Interviewer: The target is an NAD(P)-dependent oxidoreductase from Hyphomicrobiales, possibly just one domain of it.

Target sequence: SLPYLSVSSGVFEVGPEMALAIRNPGSAPILMASNWLAGAATFPALQVARDFRSIDTIAITVVLDEEDMGGPAAFADFQRLTESAPNPLEIKDGRWRWIKGEEAKRRFIDIDGTEVEASAYSPLDVLSLSTATSAKSIRFDLVYGVSASRRRGDAFSTEIAIETTGELLTGEKVHKRLDIVHPEGQAPLTALHVALGIERLLGLSSGEPVKPGLYLPDLLMDPEHVIRRMKEFGTVFHQD

Starting binder, a 70-residue minibinder: SFSSESIKSKDGKPFRFPPPGGSMIIEITPLPNDDGDDNVVDVLLDVTTTDSDGDVDTDDYILRFTRDPS

Here is the predicted structure of the unmutated complex.
């Protein structure tokens, strides 16, 4: 049977993947790659989580540049569609919770020190992290606008910030921030992660071809391997 | 083991991602090794994209994997 890979916009839009699995029960491996950029945030967040004995919070904030979306008209269409979508989901104090009203907006300090407004969003990263870590609270936010590289006069980039609060394996209580920047924007980085998923599904990177079933990316791939491939691809990582 | 370089469009088209609010399903078909080159695996990607209005579009891509040097 031929494997499938799917990409949807968020948690509530996994229906096509489920429909495909129902139509092909036990006959095909199906990878649900509806995490942000097909795993570009989930895998680094999982790698950071390995340093922690316990995790209070994981907060992911991504910056999607309006030029990365094809310009102001495409950006406005995206905003209109998100206004009609269901409220985003988070994990708060160990429980799934809808984010409503003023809680859907947050202030975020971007990598260049600029304070911007972020809006709650819920790609499958929240689900992946909730099942792969013991983090008490998990939240994902999206910044629409201008990337830090464009503010300094360079071409747009795509940005992912991962903030993890908790107790390190060493016993120290910390707040760690990992900043991830890809200079050519989101499209090439997404394509990389799709290719990595296909490598795994076909058994080209390791092991046997994946057996029939329904999978999240983190069930199939090793964070360390994914991060190495991101770095080889030109993605820049900065921790602190 | 094999690694991909990047997704290459069959006809020079860039790999297209789902529009905002849409979805994408990729059917993955390994292609025959007609040239006998055991260092290369080509894979056909049959991509179906559905936008938020329910409009469906399809495209084909070739993804090439090359054997890691060792």
């Amino acid at each position: 049977s031929l494997p499938y890979l799917s990409v949807s916009s968020g948690v509530f839009e996994v229906g096509p993947e489920m429909a495909l699995a129902i139509r092909n029960p036990g006959s095909a491996p199906i990878l649900m790659a509806s995490n942000w950029l097909a795993g570009a945030a989930t895998f680094p967040a999982l790698q950071v989580a390995r340093d922690f004995r316990s995790i209070d919070t994981i907060a992911i904030t991504v910056v999607l540049d309006e030029e990365d979306m094809g310009g102001p008209a495409a950006f406005a269409d995206f905003q209109r569609l998100t206004e009609s979508a269901p409220n985003p989901l988070e994990i708060k104090d160990g429980r799934w919770r809808w984010i409503k009203g003023e809680e859907a907006k947050r202030r975020f300090i971007d990598i260049d020190g600029t304070e911007v407004e972020a809006s709650a969003y819920s790609p499958l990263d929240v689900l992946s992290l909730s099942t792969a870590t013991s983090a008490k609270s998990i939240r994902f936010d999206l910044v629409y606008g201008v990337s830090a590289s464009r503010r300094r006069g360079d071409a747009f980039s795509t940005e992912i910030a991962i903030e993890t609060t908790g107790e390190l394996l060493t016993g120290e209580k910390v707040h760690k921030r990992l900043d991830i920047v890809h200079p050519e924007g989101q499209a090439p980085l997404t394509a990389l992660h799709v290719a990595l998923g296909i490598e795994r599904l076909l058994g080209l990177s390791s092991g046997e071809p994946v057996k029939p079933g329904l999978y999240l990316p983190d069930l199939l791939m090793d964070p360390e391997h994914v991060i190495r491939r991101m770095k080889e691809f030109g993605t820049v990582f900065h921790q602190d | 083991s094999f690694s991909s370089e990047s997704i290459k469009s069959k006809d020079g088209k860039p790999f297209r991602f789902p529009p905002p609010g849409g979805s994408m399903i990729i059917e993955i078909t390994p292609l025959p090794n007609d040239d006998g080159d055991d260092n290369v695996v080509d894979v056909l990607l049959d991509v179906t994209t559905t936008d938020s209005d329910g409009d469906v579009d399809t495209d084909d891509y070739i993804l090439r994997f090359t054997r890691d040097p060792s």

Where does it sit?

Designer: Its second strand pairs with the target's backbone from Pro3 to Val7, while its side chains cover a largely nonpolar helical surface from Ala187 to Leu202 and the loop beyond. A binder loop also reaches the target's Met69 and Phe78. All structures and outcomes here come from computation, not from measurement.

Interviewer: What happens with F17T and E27D together?

Designer: Computed binding goes up, and this variant becomes the running best. In a binder loop, Thr17 keeps phenylalanine's contacts with the target's Ala187 and Thr190, gives up Ala191 and adds a hydrogen bond to Gln186. On the second strand, the shorter Asp27 loses glutamate's hydrogen bond to the target's Tyr4. This variant alone cannot separate their effects.

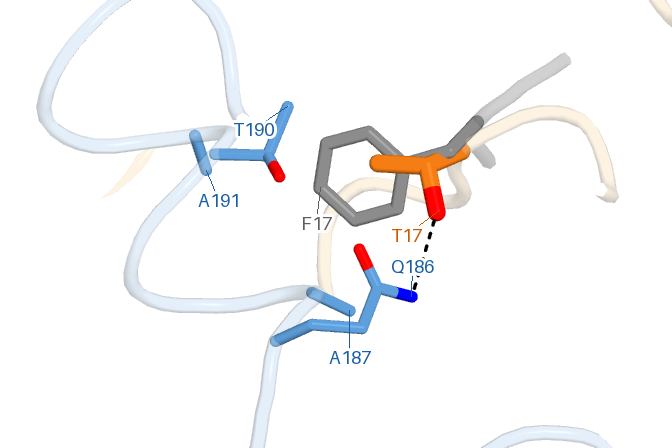
F17T, with the old side chain gray, the new one orange, and the target's Gln186, Ala187, Thr190 and Ala191 blue. In every panel, a dashed line is a polar contact in that particular model; only those that persist from model to model count as bonds in the text.

Interviewer: And T17F, keeping Asp27?

Designer: Computed binding goes down. Phe17 lies against the target's Thr190, Ala191 and Val194 but cannot make the hydrogen bond to Gln186. This isolates threonine's benefit and suggests that a small polar group suits this end of the helix. Thr17 stays.

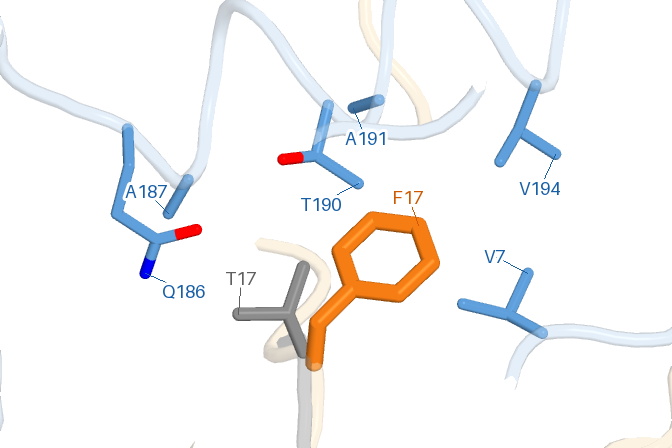
T17F beside the target's Gln186, Ala187, Thr190, Ala191 and Val194.

Interviewer: How about S1E with S23P?

Designer: The pair sends computed binding down. The binder's Ser1 rested against the target's Ser205, and its Ser23 against Ser8; both replacements make only glancing contact. Proline may also constrain the start of the pairing strand, though either change could be responsible.

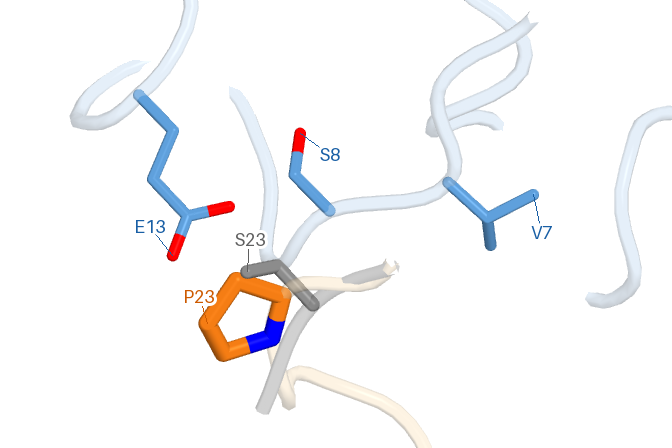
S23P near the target's Val7, Ser8 and Glu13.

Interviewer: What do I28M and S52F do?

Designer: They take computed binding down. Ile28, on the binder's second strand, has a backbone hydrogen bond to the target's Pro3 and touches Pro3, Tyr4, Ile198 and Leu202. Methionine reaches Leu201 but loses that bond, Tyr4 and Leu202. The binder's Phe52 meets the target's Leu81, as serine already did. The losses at 28 are a plausible but unisolated cause.

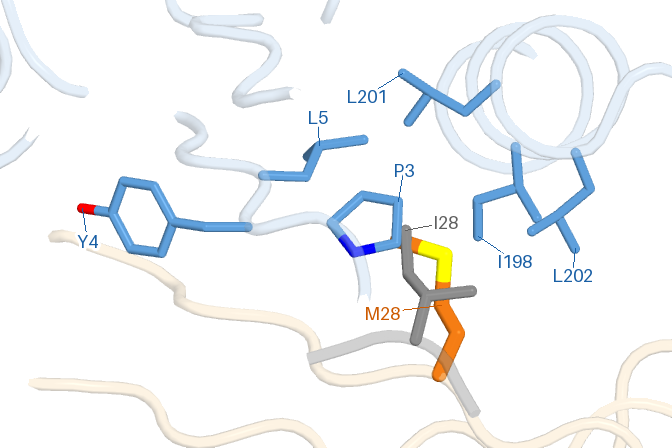
I28M among the target's Pro3, Tyr4, Ile198, Leu201 and Leu202.

Interviewer: And L63Y, on the binder's fourth strand?

Designer: Computed binding goes down here. Leucine touches the target's Ala195 and Ile198, whereas tyrosine keeps only Ala195. A compact, branched hydrocarbon probably fits this stretch of helix better.

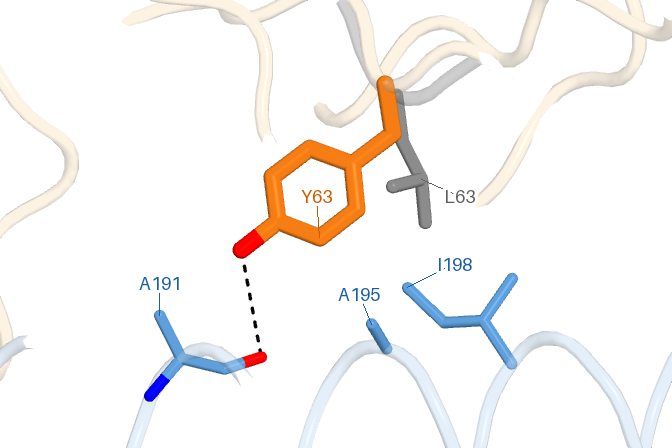
L63Y facing the target's Ala191, Ala195 and Ile198.

Interviewer: What comes of G22V with I28K?

Designer: Computed binding goes down sharply. The binder's loop residue Gly22 made a backbone hydrogen bond to the target's Ser9, which valine loses. Lys28 loses the bond to the target's Pro3 and brings a charge among Ile198, Leu201 and Leu202. The binder's Thr17 also comes away from the helix. Weaker backbone pairing and a charge in oily surroundings could both contribute.

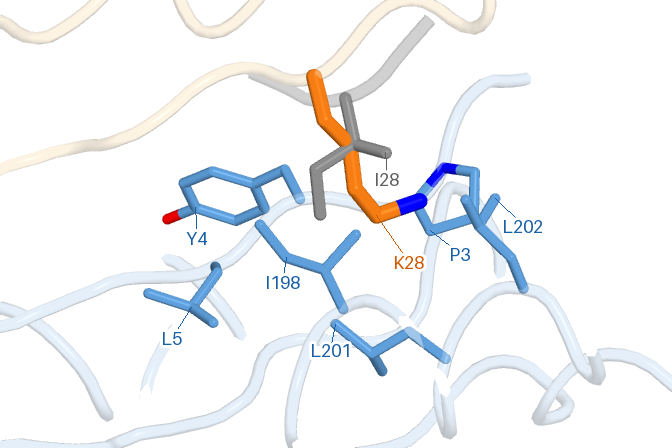
I28K with the target's Pro3, Tyr4, Ile198, Leu201 and Leu202.

Interviewer: What about P20A and V41A?

Designer: With both, computed binding goes down. In the binder's loop, Ala20 still touches the target's Phe78 but loses proline's contact with Met69. On the third strand, Ala41 still meets the target's Leu204. Both changes remove nonpolar surface, and the binder's Thr17 loses its bond to Gln186, so the cost cannot be assigned to one.

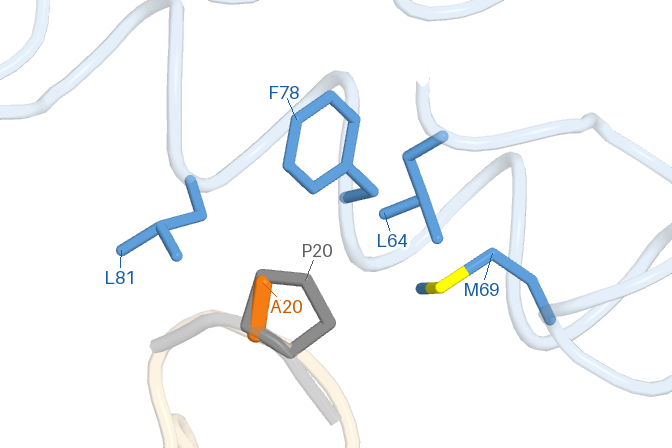
P20A near the target's Leu64, Met69, Phe78 and Leu81.

Interviewer: And S1F, at the binder's tip?

Designer: That moves computed binding down. Phenylalanine touches the target's Ser205 just as serine did, so the ring finds no new partner. The binder's Thr17 loses the target's Ala187, but the contacts offer no clear explanation.

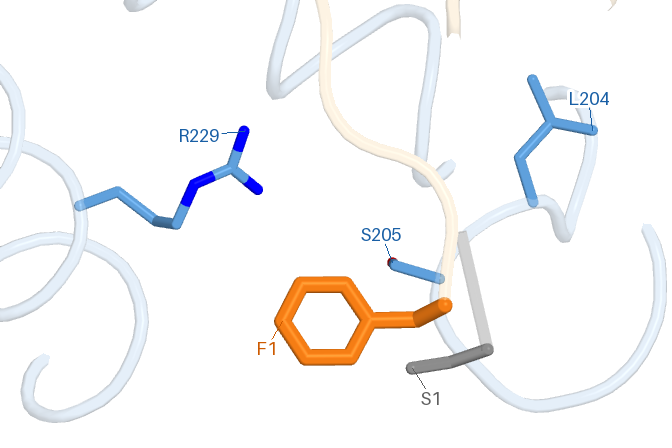
S1F near the target's Leu204, Ser205 and Arg229.

Interviewer: How does V43W fare?

Designer: Computed binding goes down a long way. Val43, on the binder's third strand, rests against the target's Leu202. With tryptophan, the complex cannot be placed reliably, so there are no new contacts to interpret. The ring may simply be too large.

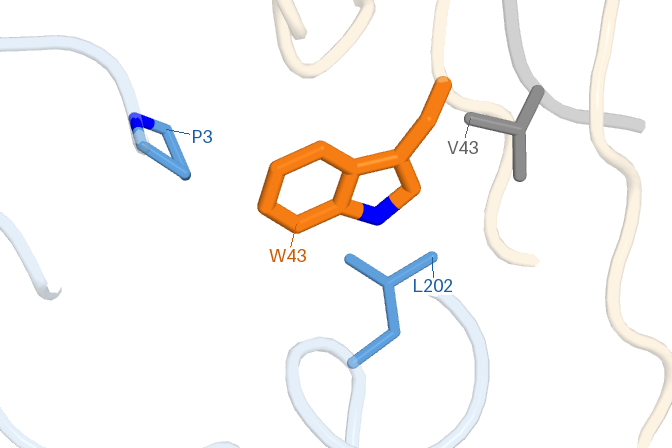
V43W with the target's Pro3 and Leu202.

Interviewer: And V43F?

Designer: Computed binding goes down, though less steeply. Phe43 keeps the target's Leu202 and adds Leu204, but the binder's Ile28 loses its contact and backbone bond with Pro3. Together, the two variants suggest that bulk at 43 disturbs the neighboring fit. Valine stays.

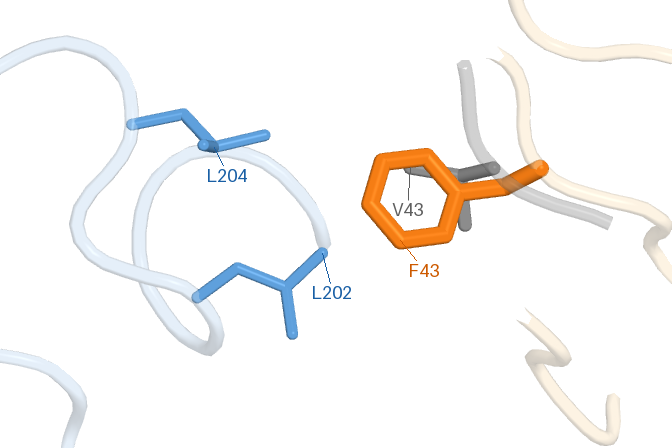
V43F beside the target's Leu202 and Leu204.

Interviewer: What does I28Y do?

Designer: It sends computed binding up and joins the running best. Tyr28 keeps isoleucine's contacts with the target's Pro3, Tyr4, Ile198 and Leu202, and adds Leu201. The backbone bond to Pro3 goes, as does the binder's Val43 contact with Leu202. I infer that a broad ring fills the space between strand and helix well enough to outweigh those losses.

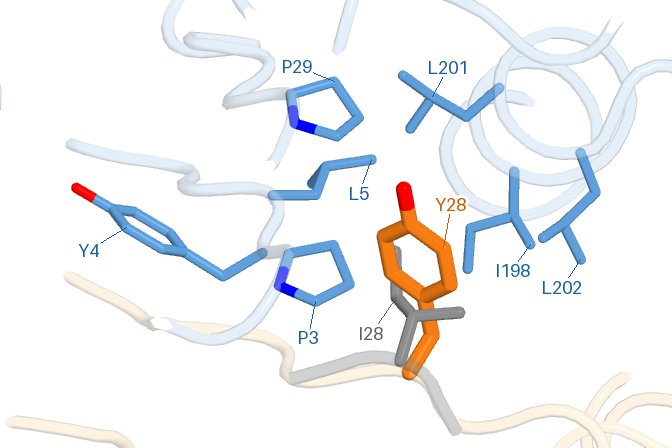
I28Y among the target's Pro3, Tyr4, Ile198, Leu201 and Leu202.

Interviewer: And E5F, on the binder's first strand?

Designer: Computed binding goes up, making this the running best. Glutamate had no consistent partner, while Phe5 settles against the target's Ala191, Leu192, Ala195 and Phe233. The small alanines probably leave room for a ring to cover this nonpolar patch. The binder's Phe2 also shifts from the target's Leu204 to Ala195 and Leu196, with a backbone hydrogen bond to Glu199.

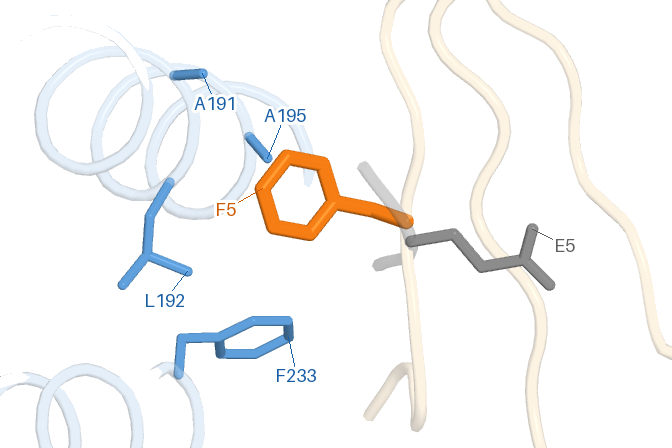
E5F against the target's Ala191, Leu192, Ala195 and Phe233.

Interviewer: What about I25T?

Designer: Computed binding holds about level. On the binder's pairing strand, both residues touch the target's Tyr4. Both branch close to the backbone, which suits a strand and may explain the tolerance. The running best keeps isoleucine.

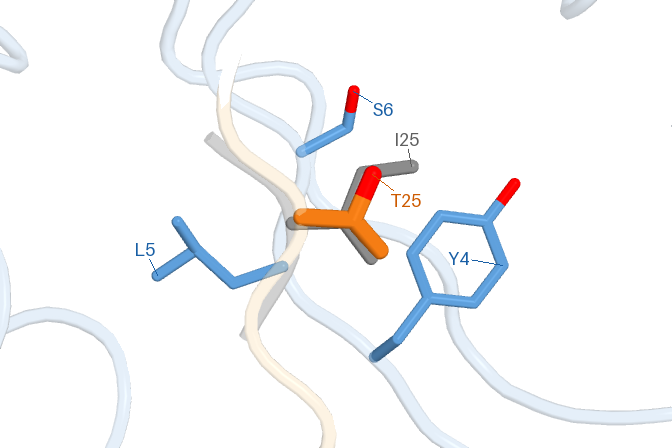
I25T alongside the target's Tyr4, Leu5 and Ser6.

Interviewer: And F5Y combined with L63N?

Designer: Together they bring computed binding down. The binder's Tyr5 gains hydrogen bonds to the target's Glu199 and Arg229 and touches Leu196, but leaves Ala191. Asn63 loses the target's Ile198, as tyrosine there did, and the salt bridge from the binder's Asp53 to Arg80 disappears. New hydrogen bonds do not guarantee a net gain, although F5Y cannot be judged separately.

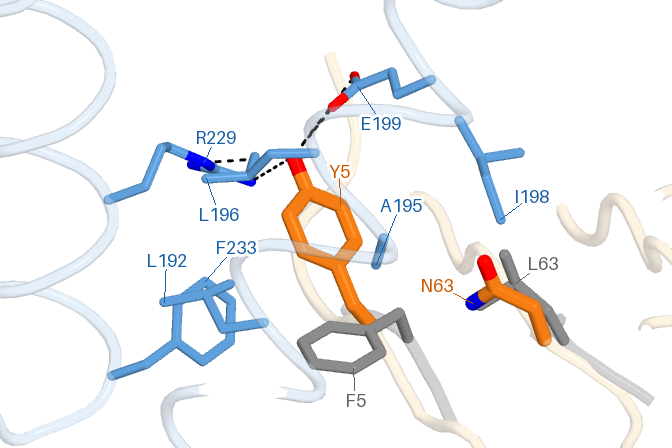
F5Y and L63N with the target's Leu192, Ala195, Ile198, Glu199, Arg229 and Phe233.

Interviewer: How does F5I compare?

Designer: Computed binding goes down with isoleucine. It keeps the target's Ala195 and Phe233 but misses Ala191 and Leu192, and the binder's Phe2 loses Ala195 and its bond to Glu199. The patch seems to reward a ring's reach as well as its nonpolar character.

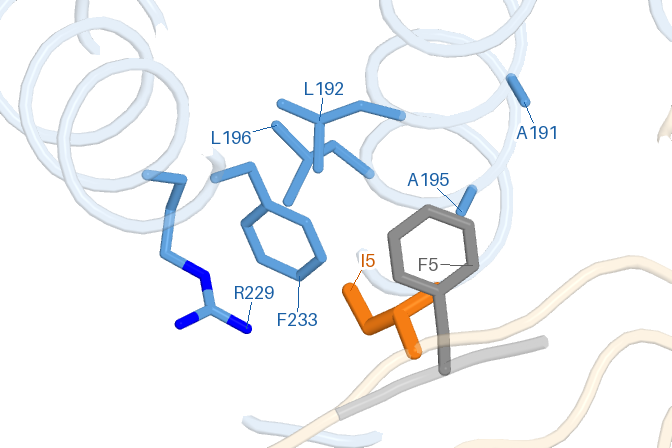
F5I facing the target's Ala191, Leu192, Ala195 and Phe233.

Interviewer: And Y28M?

Designer: That change takes computed binding down. Methionine touches the same target residues as tyrosine, so the local contacts do not explain it. A flexible chain may fill the space less snugly than a ring, and the binder's Phe2 also loses the target's Ala195, Leu196 and Arg229.

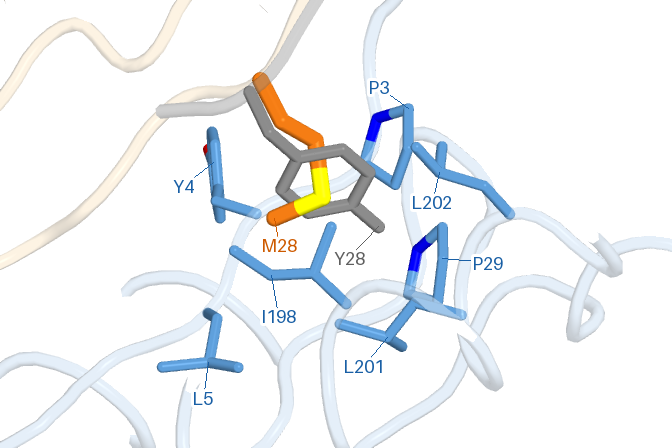
Y28M among the target's Pro3, Tyr4, Ile198, Leu201 and Leu202.

Interviewer: What happens with S4G?

Designer: Computed binding is essentially unchanged. The binder's Ser4 began with hydrogen bonds to the target's Glu199, but in the running best it only grazes Phe233, as glycine does. There is apparently little to lose, and serine is retained.

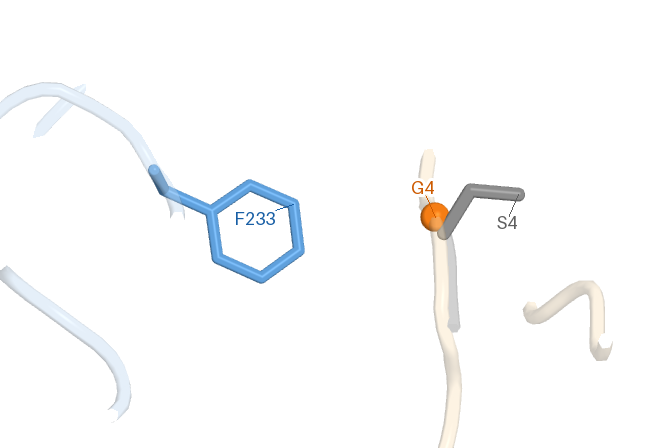
S4G near the target's Phe233.

Interviewer: And F65L?

Designer: It leaves computed binding about where it was. On the binder's fourth strand, Phe65 touches the target's Ala195, Ile198, Glu199 and Leu204, while leucine keeps only Glu199. The binder's Val43 gains Ile198, which may partly compensate. Phenylalanine stays.

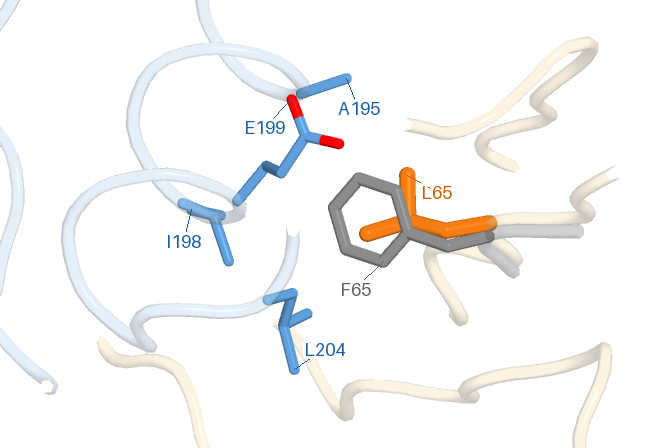
F65L beside the target's Ala195, Ile198, Glu199 and Leu204.

Interviewer: Which design is best overall?

Designer: The one carrying E5F, F17T, E27D and I28Y. Its computed binding is far above the start's, and its interface is predicted with confidence, though real binding remains unknown.

Final sequence: SFSSFSIKSKDGKPFRTPPPGGSMIIDYTPLPNDDGDDNVVDVLLDVTTTDSDGDVDTDDYILRFTRDPS

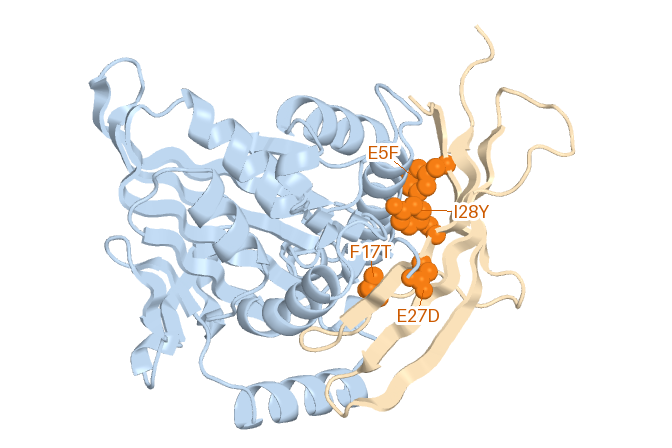
The whole final complex, with the target pale blue, the binder pale orange and the side chains that differ from the start as orange spheres.

Interviewer: So what does this target want from a binder?

Designer: The predictions favor a paired strand with well-fitted nonpolar side chains beside it. The binder's Met24 and Ile26 bond to the backbone of the target's Val7 and Leu5. Binder position 28 does best with tyrosine, bridging the target's Pro3 and Tyr4 to Ile198, Leu201 and Leu202. Position 5 favors phenylalanine over the target's Ala191, Leu192, Ala195 and Phe233, with the binder's Phe2 alongside. Position 17 favors threonine, small and able to bond to the target's Gln186, and position 63 favors leucine against Ala195 and Ile198.

Further along, the binder's Pro20 nestles by the target's Trp36 and Phe78, and its Asp53 pairs with Arg80, though neither is tested alone. Binder positions 4, 25 and 65 tolerate the smaller residues tried.

The predictions argue against aromatic bulk at binder positions 1, 17, 43 and 63, especially tryptophan at 43, and against giving up the rings at 5 and 28. Lysine at 28, valine at 22 and proline at 23 also deserve caution, although each appears only alongside another change.